The binder covers a surface where strands, loops and short helices meet, with exposed aromatic rings set among lysines. This surface belongs to the target, a pyridoxamine 5'-phosphate oxidase N-terminal domain-containing protein from the TACK group.

Target sequence: MGDKLEQFSKQKYINLETYKRDNTPIKTPVWFVIDNDLIYIITRESTGKVKRLKNNQNVRIVPCSFKGEIKSEWVNGKAEKITGSESDRVIKIRKKKYGFAARLSGLFTSQKGNLVVYSIDLTN

Starting design, a minibinder of 77 residues: SEEEKKKRKKKAKKELKKKLKIIKKVLKKEAVLKGKLSKEETEEKIFDAFNDYFEVYFDDKKELDKLIDFFADFIRQ

Structure prediction before any mutation:
Amino acid sequence: MGDKLEQFSKQKYINLETYKRDNTPIKTPVWFVIDNDLIYIITRESTGKVKRLKNNQNVRIVPCSFKGEIKSEWVNGKAEKITGSESDRVIKIRKKKYGFAARLSGLFTSQKGNLVVYSIDLTN
Amino acid sequence: SEEEKKKRKKKAKKELKKKLKIIKKVLKKEAVLKGKLSKEETEEKIFDAFNDYFEVYFDDKKELDKLIDFFADFIRQ
């Protein structure tokens, strides 16, 4: 776990691969945070990635540029929706990591529902 | 359906035009404070602002990249 987590250190984006019902993979570069040796993503409730994660919690992630250019090797993971105080804490960490960009994103995406948080447990 | 997907896409582009002026004002201020942004830096800030919004309405990565490229050129005028 530590070795696979290390490649995400000091990175701004991960490419998150989620799956449609027909197993078509969809890759989306996303913000993420690391906290307590776990990876978290924070996104809006009404996005396509949340719809796909509700149906299939298996994912792959890899560090990438904002354009999705892969910087390392893909790692398998399993996403789990996080609520309550853990979710609130992770959202605060996101605000600290991304600062002004997080406020700007909120202005344009708030109508897509509340923020939702997923933890990603890296697997082999 | 394809017709419903086309409607969502047209609506999303219309909404983005309304918000483009806000992005331009914000990025113009940031460029003054931090020096002139490169095109790639501008594209990245547009991506950060609209990433989740684009994903809901634009499944084609190439189309999304072209739209961001166009907005970056427009904002940097």

The binder's first helix lies against target Phe100 and Phe108, while its second crosses target Tyr13, Trp31 and Phe66 before a loop leads into the third. All structures here are computed, and effects on binding are judged from those models rather than measured. Each mutant is made from and compared with the baseline, the best design so far.

What happens when binder Lys19 changes to Thr, Phe47 to Lys and Glu55 to Asp?

Prediction: This mutant is predicted to bind worse, and the model cannot place it reliably. In the baseline, Lys19 touches target Phe108, Glu55 pairs with target Lys49, and Phe47 sits among target Tyr13, Pro29 and Phe66. Putting a charge in that largely nonpolar site is a plausible cost, but the three effects cannot be separated.

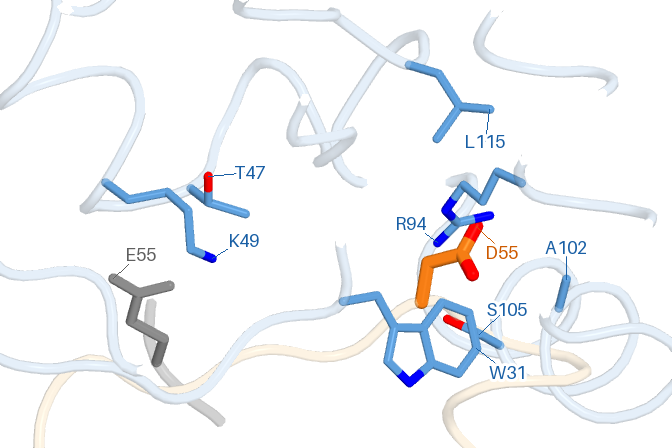
Glu55 to Asp is overlaid on the baseline pose near target Thr47 and Lys49, with the old side chain gray, the new one orange and target residues blue. Here and below, any dashes link polar atoms that lie close in one sampled model; the text follows the consensus of the predictions, so the two can differ.

What comes of changing Val32 to Ile in the binder's first helix?

Prediction: Binding is predicted to stay about the same, so the baseline stands. Neither side chain keeps a steady contact with the target, which probably leaves the extra methylene group with nothing to add.

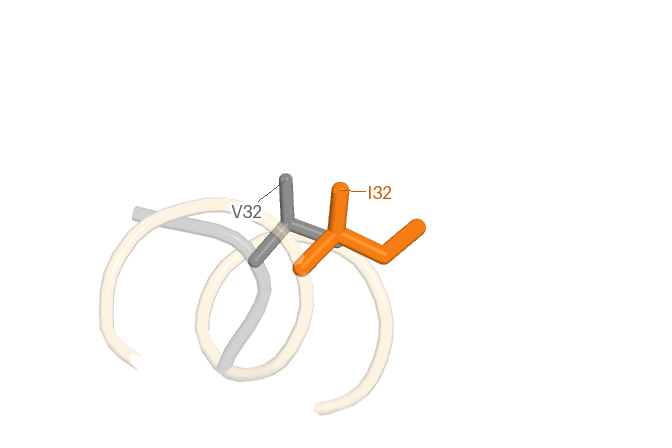
Val32 to Ile is shown with no target residue near enough to draw.

How does the binder respond to Lys19 to Arg?

Prediction: It is predicted to bind about as well, and Lys19 stays. Arginine still rests on target Phe108 but loses lysine's hydrogen bond to that residue's backbone. Elsewhere, binder Tyr53 gains hydrogen bonds to the same backbone and to target Gln111, binder Tyr57 leaves target Lys112, and binder Lys5 nears the like charge of target Lys20. These gains and losses may cancel.

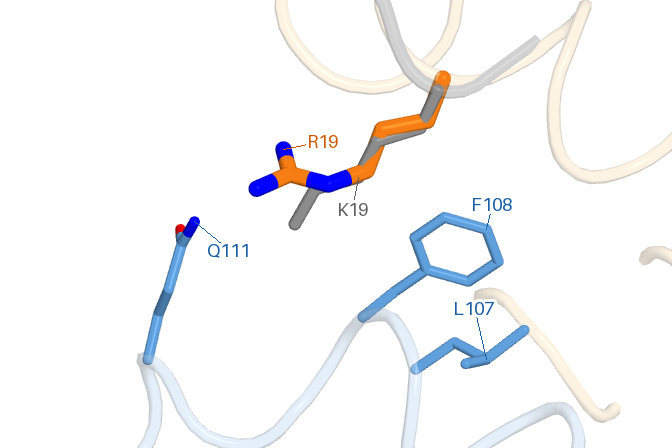
Lys19 to Arg appears beside target Leu107, Phe108 and Gln111.

What if Glu44, in the binder's second helix, changes to Asn?

Prediction: The mutant is predicted to bind far more weakly. Glutamate forms a salt bridge with target Lys12, hydrogen-bonds to target Tyr13 and lies against both that ring and target Phe66. Asparagine is shorter and neutral, so it probably lacks the reach and charge for this role, though no dependable complex emerges to confirm that.

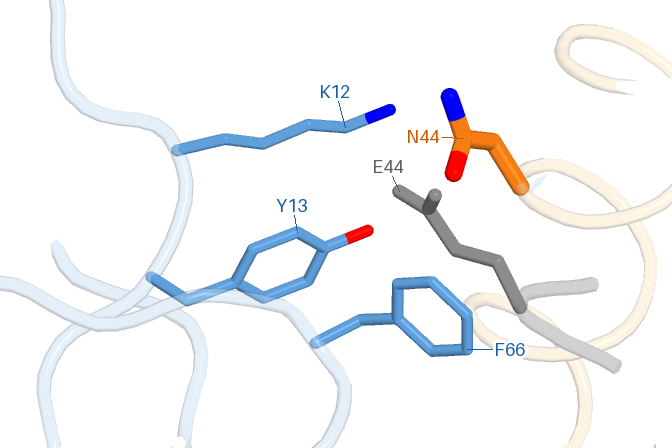
Glu44 to Asn is shown with target Lys12, Tyr13 and Phe66.

What does Asp48 to Gln do, one turn along the same helix?

Prediction: With glutamine, the design is predicted to bind worse, and its placement becomes uncertain. Aspartate pairs with target Lys12 and hydrogen-bonds to target Tyr13 and Trp31. A compact carboxylate seems to suit this cluster of hydrogen-bond donors better than a longer, neutral amide.

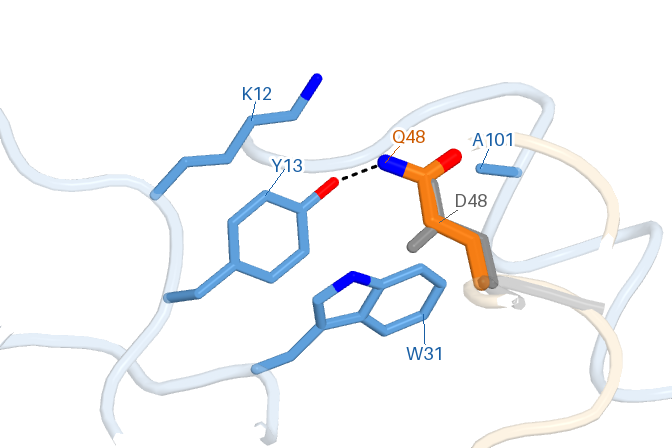
Asp48 to Gln appears among target Lys12, Tyr13, Trp31 and Ala101.

How does the binder fare with Glu43 to Asp, Glu55 to Ala and Tyr57 to Leu?

Prediction: It is predicted to bind much worse, with no trustworthy bound arrangement. Each original residue meets a target lysine: Glu43 pairs with Lys67, Glu55 pairs with Lys49, and Tyr57 hydrogen-bonds to Lys112. Shortening one acid, removing another and losing the hydroxyl could disrupt these links, but each substitution's share is unknown.

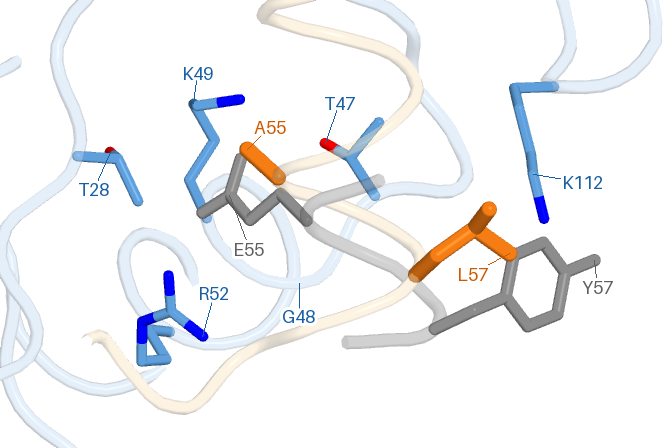
Glu55 to Ala and Tyr57 to Leu are shown near target Lys49, Arg52 and Lys112.

And if the binder takes Glu43 to Met, Asn51 to Leu and Val56 to Ile?

Prediction: This combination is predicted to bind more tightly, and all three substitutions enter the baseline. Met43 gives up the salt bridge to target Lys67 but stays against target Phe66. Where Asn51 only grazes target Pro29, Leu51 settles on target Trp31, and Ile56 turns valine's glancing contact with target Thr47 and Lys112 into packing. Binder Asp52 also gains contacts with target Thr43 and the backbone of target Arg44. A closer nonpolar fit may explain the improvement, although no single substitution can be credited.

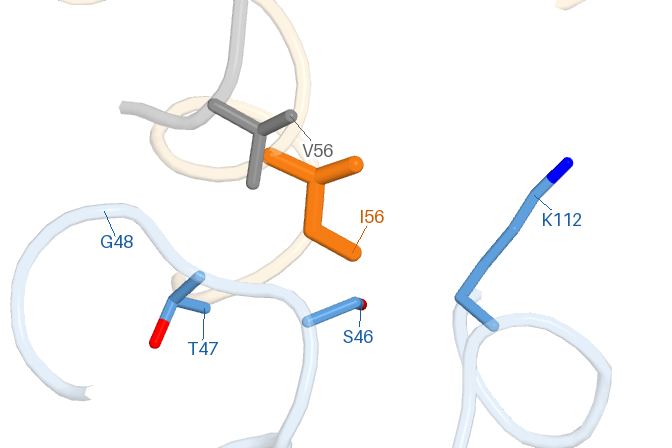
Val56 to Ile appears with target Ser46, Thr47, Gly48 and Lys112.

What follows from changing binder Met43 to Leu, Asp48 to Leu and Ile56 to Ser?

Prediction: The resulting design is predicted to bind far worse, and its position is unresolved. Leu48 cannot reproduce aspartate's polar bonds to target Lys12, Tyr13 and Trp31. Ser56 offers less surface to target Thr47 and Lys112, and Leu43 presents a different shape to target Phe66. Any of these could contribute.

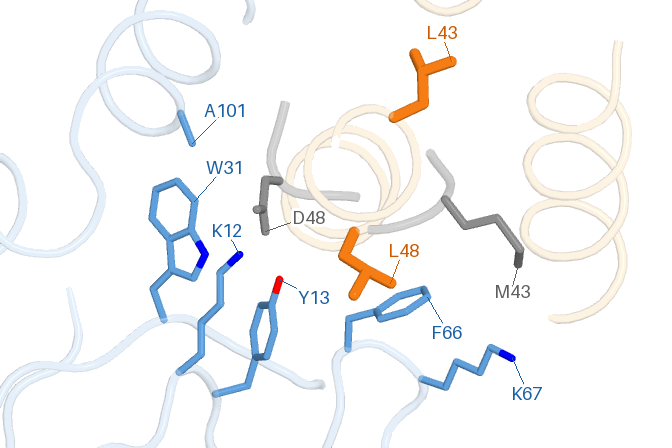
Asp48 to Leu and Met43 to Leu are overlaid on the baseline pose near target Tyr13, Trp31 and Phe66.

What is the effect of binder Ile22 to Val, Ile23 to Leu and Asp52 to His?

Prediction: Together they give a mutant predicted to bind much more weakly, without a reliable docking position. Both isoleucines touch target Phe108, while Asp52 hydrogen-bonds to target Thr43 and the backbone of target Arg44 and pairs with target Lys49. Replacing that small acid with a bulky ring is the sharpest chemical change, but the other two may also matter.

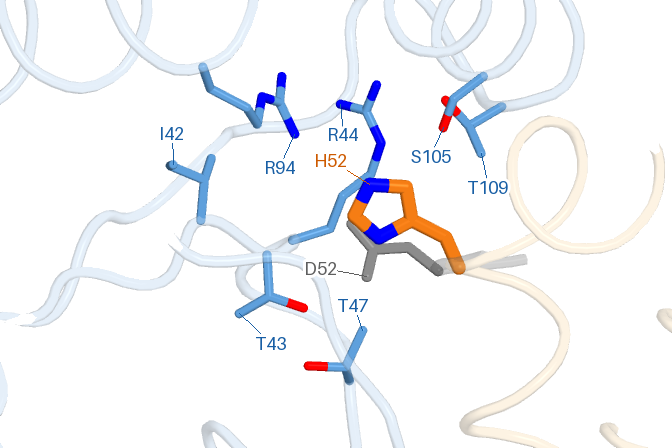
Asp52 to His is shown among target Thr43, Arg44, Thr47 and Thr109.

What about binder Asp48 to Asn on its own?

Prediction: This mutant is predicted to bind far more weakly, and the model finds no convincing fit. Asparagine is nearly the size of aspartate, but it has no charge and replaces an accepting oxygen with a donating group. Size alone therefore seems insufficient for the site formed by target Lys12, Tyr13 and Trp31.

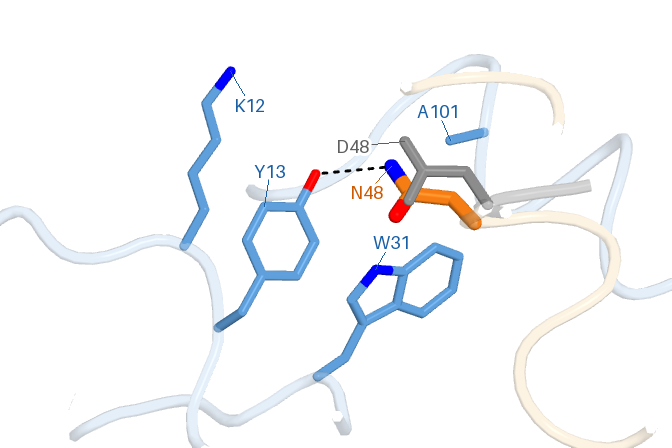
Asp48 to Asn appears beside target Lys12, Tyr13, Trp31 and Ala101.

What happens with Lys45 to Tyr in the binder's second helix?

Prediction: The design is predicted to bind far more tightly, and Tyr45 joins the baseline. Lysine has no lasting target contact, whereas tyrosine lies against target Phe100, Ala101 and Leu104. The binder shifts, bringing its Val26 onto target Leu104 and its Leu27 and Glu30 onto target Phe100. Covering this hydrophobic patch apparently outweighs the losses, which include the hydrogen bond from binder Asp48 to target Trp31.

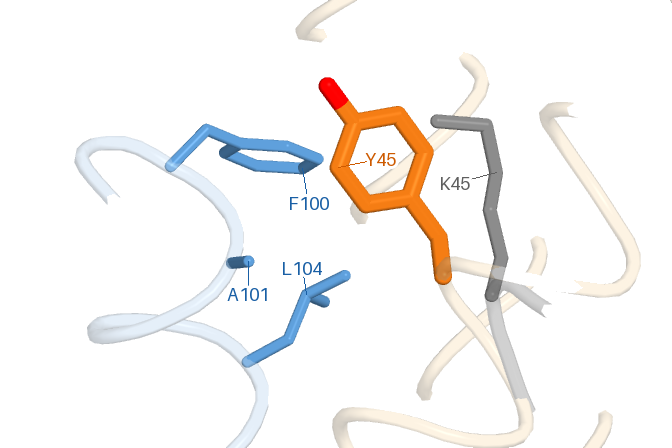
Lys45 to Tyr is shown with target Phe100, Ala101 and Leu104.

How does binder Phe50 to Val compare?

Prediction: The valine mutant is predicted to bind much worse and cannot be positioned with confidence. Phe50 rests against target Phe108, a ring that valine may be too short to reach. Valine also favors helices less, which could add to the cost.

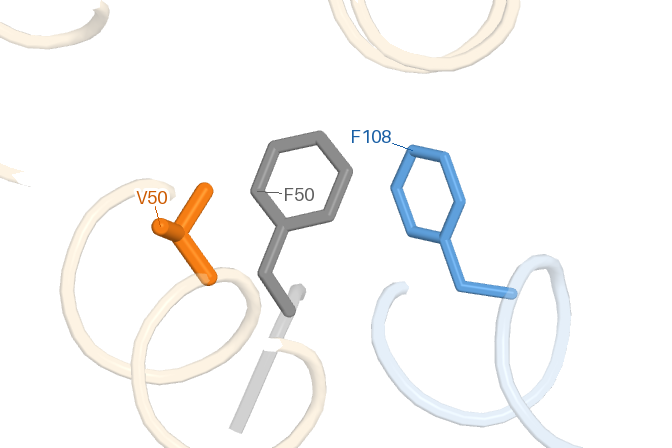
Phe50 to Val appears next to target Phe108.

What does Asp48 to Asn do now that the binder carries Tyr45?

Prediction: Here too, the mutant is predicted to bind far worse. Asn48 still touches target Tyr13 but hydrogen-bonds to the backbone of target Phe66 instead. The binder moves, and its Val26 leaves target Phe100 and Leu104. Since Asp48 shows no steady salt bridge to target Lys12 in this baseline, losing that pairing is unlikely to be the whole explanation. The carboxylate may also help set the binder's alignment.

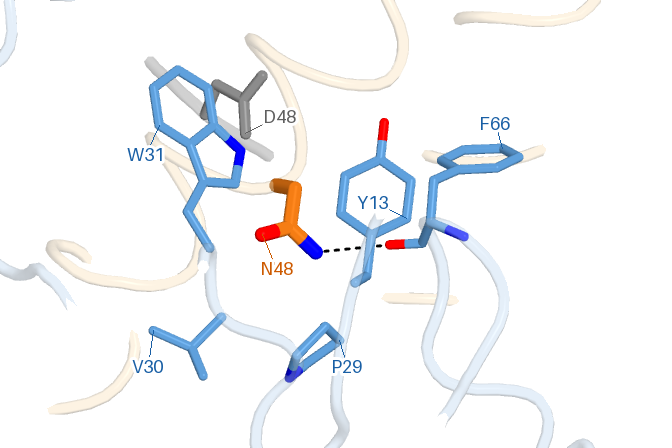
Asp48 to Asn is shown near target Tyr13, Trp31 and Phe66, with the old binder overlaid on the new pose.

What if binder Asp48 to Asn comes with Lys61 to Pro and Asp65 to Asn?

Prediction: The trio is predicted to bind more weakly than the baseline. In a shifted complex, Asn48 trades the hydrogen bond to target Tyr13 for bonds to the backbone of target Pro29 and Trp31. Pro61 reaches target Thr24 and Ile26, where Lys61 has no steady partner, and binder position 65 stays out of contact. The first helix loses contacts with target Phe100 and Phe108, which the new ones seemingly fail to offset.

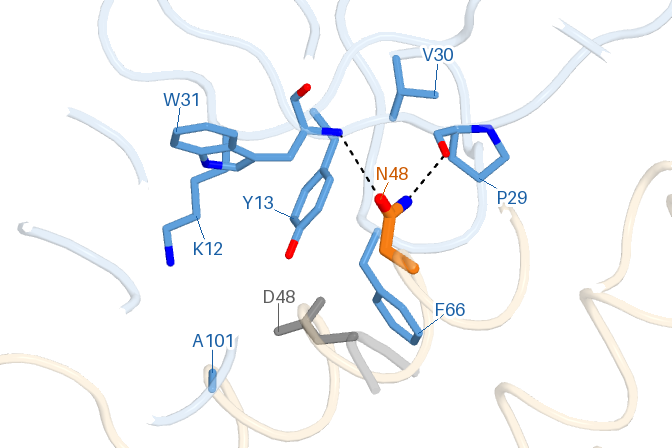
Asp48 to Asn appears with target Tyr13, Pro29, Val30 and Trp31.

How do binder Val32 to Ile, Asp48 to Asn and Asp52 to Ala behave together?

Prediction: This mutant is predicted to bind far more weakly, leaving its bound geometry unclear. Val32 has no regular target partner, but Asp48 hydrogen-bonds to target Tyr13, and Asp52 engages target Thr43 and Lys49. Losing the acids is the likelier cause, given that Val32 to Ile alone changes little in the starting design.

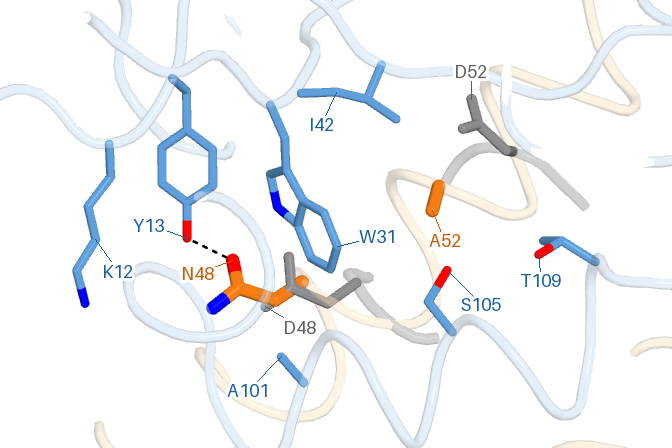
Asp48 to Asn and Asp52 to Ala are shown near target Tyr13, Trp31, Ile42 and Thr109.

What does binder Asp52 to Ala do by itself?

Prediction: The alanine mutant is predicted to bind much worse. It merely brushes target Arg44, losing the hydrogen bond to target Thr43 and the salt bridge to target Lys49. The binder shifts, and although its Asp59 picks up target Arg52, its Tyr45 comes off target Ala101 and Leu104. This suggests that Asp52 helps hold the helix where its other side chains can pack.

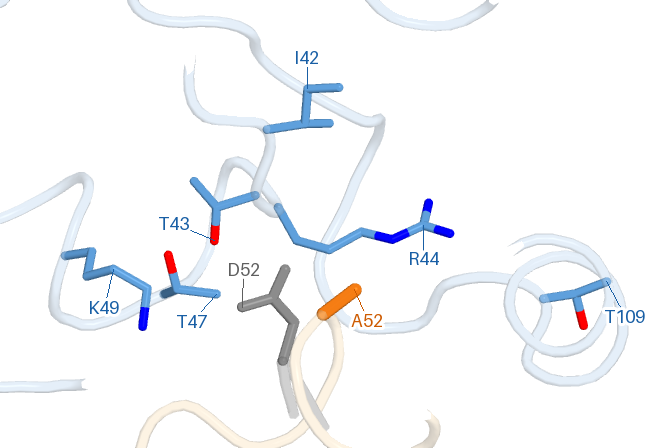
Asp52 to Ala appears among target Thr43, Arg44, Lys49 and Thr109.

The best design overall carries Glu43 to Met, Lys45 to Tyr, Asn51 to Leu and Val56 to Ile, and it is predicted to bind far more tightly than the start, with a confidently modelled interface.

Final sequence: SEEEKKKRKKKAKKELKKKLKIIKKVLKKEAVLKGKLSKEETMEYIFDAFLDYFEIYFDDKKELDKLIDFFADFIRQ

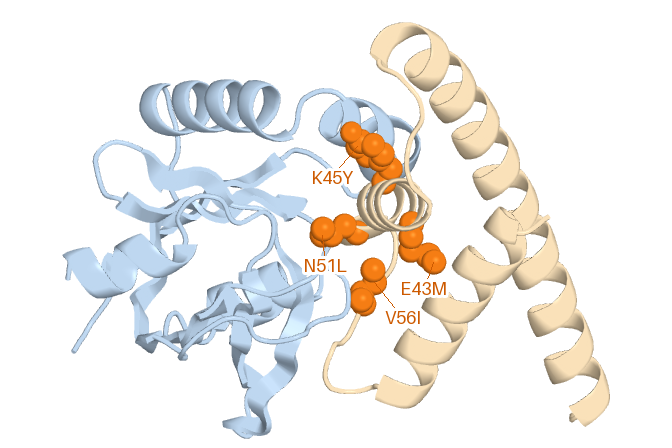
The whole final complex shows the target in pale blue and the binder in pale orange, with side chains that differ from the start as orange spheres.

What does this target want from a binder?

The predictions favor a second helix that combines well-placed acids with broad nonpolar contact. The acids are binder Glu44 facing target Lys12 and Tyr13, binder Asp48 beside target Tyr13 and Trp31, and binder Asp52 at target Thr43 and Lys49. Aromatic rings are favored at binder position 45, against target Phe100, Ala101 and Leu104, and at position 50, against target Phe108. Single substitutions support each of these choices.

Hydrophobic side chains also look favorable at binder positions 43, 47, 51 and 56, which together cover target Tyr13, Pro29, Trp31 and Phe66, though that evidence comes only from combined substitutions. In the final model, binder Ile22, Ile23, Val26 and Leu27 extend the cover over the target's hydrophobic helix, and the untested binder Phe58 lies along the strand around target Lys27.

The predictions argue against neutralizing the three acids, even with similar amides, against shrinking binder Phe50, and, less certainly, against putting a charge at binder position 47.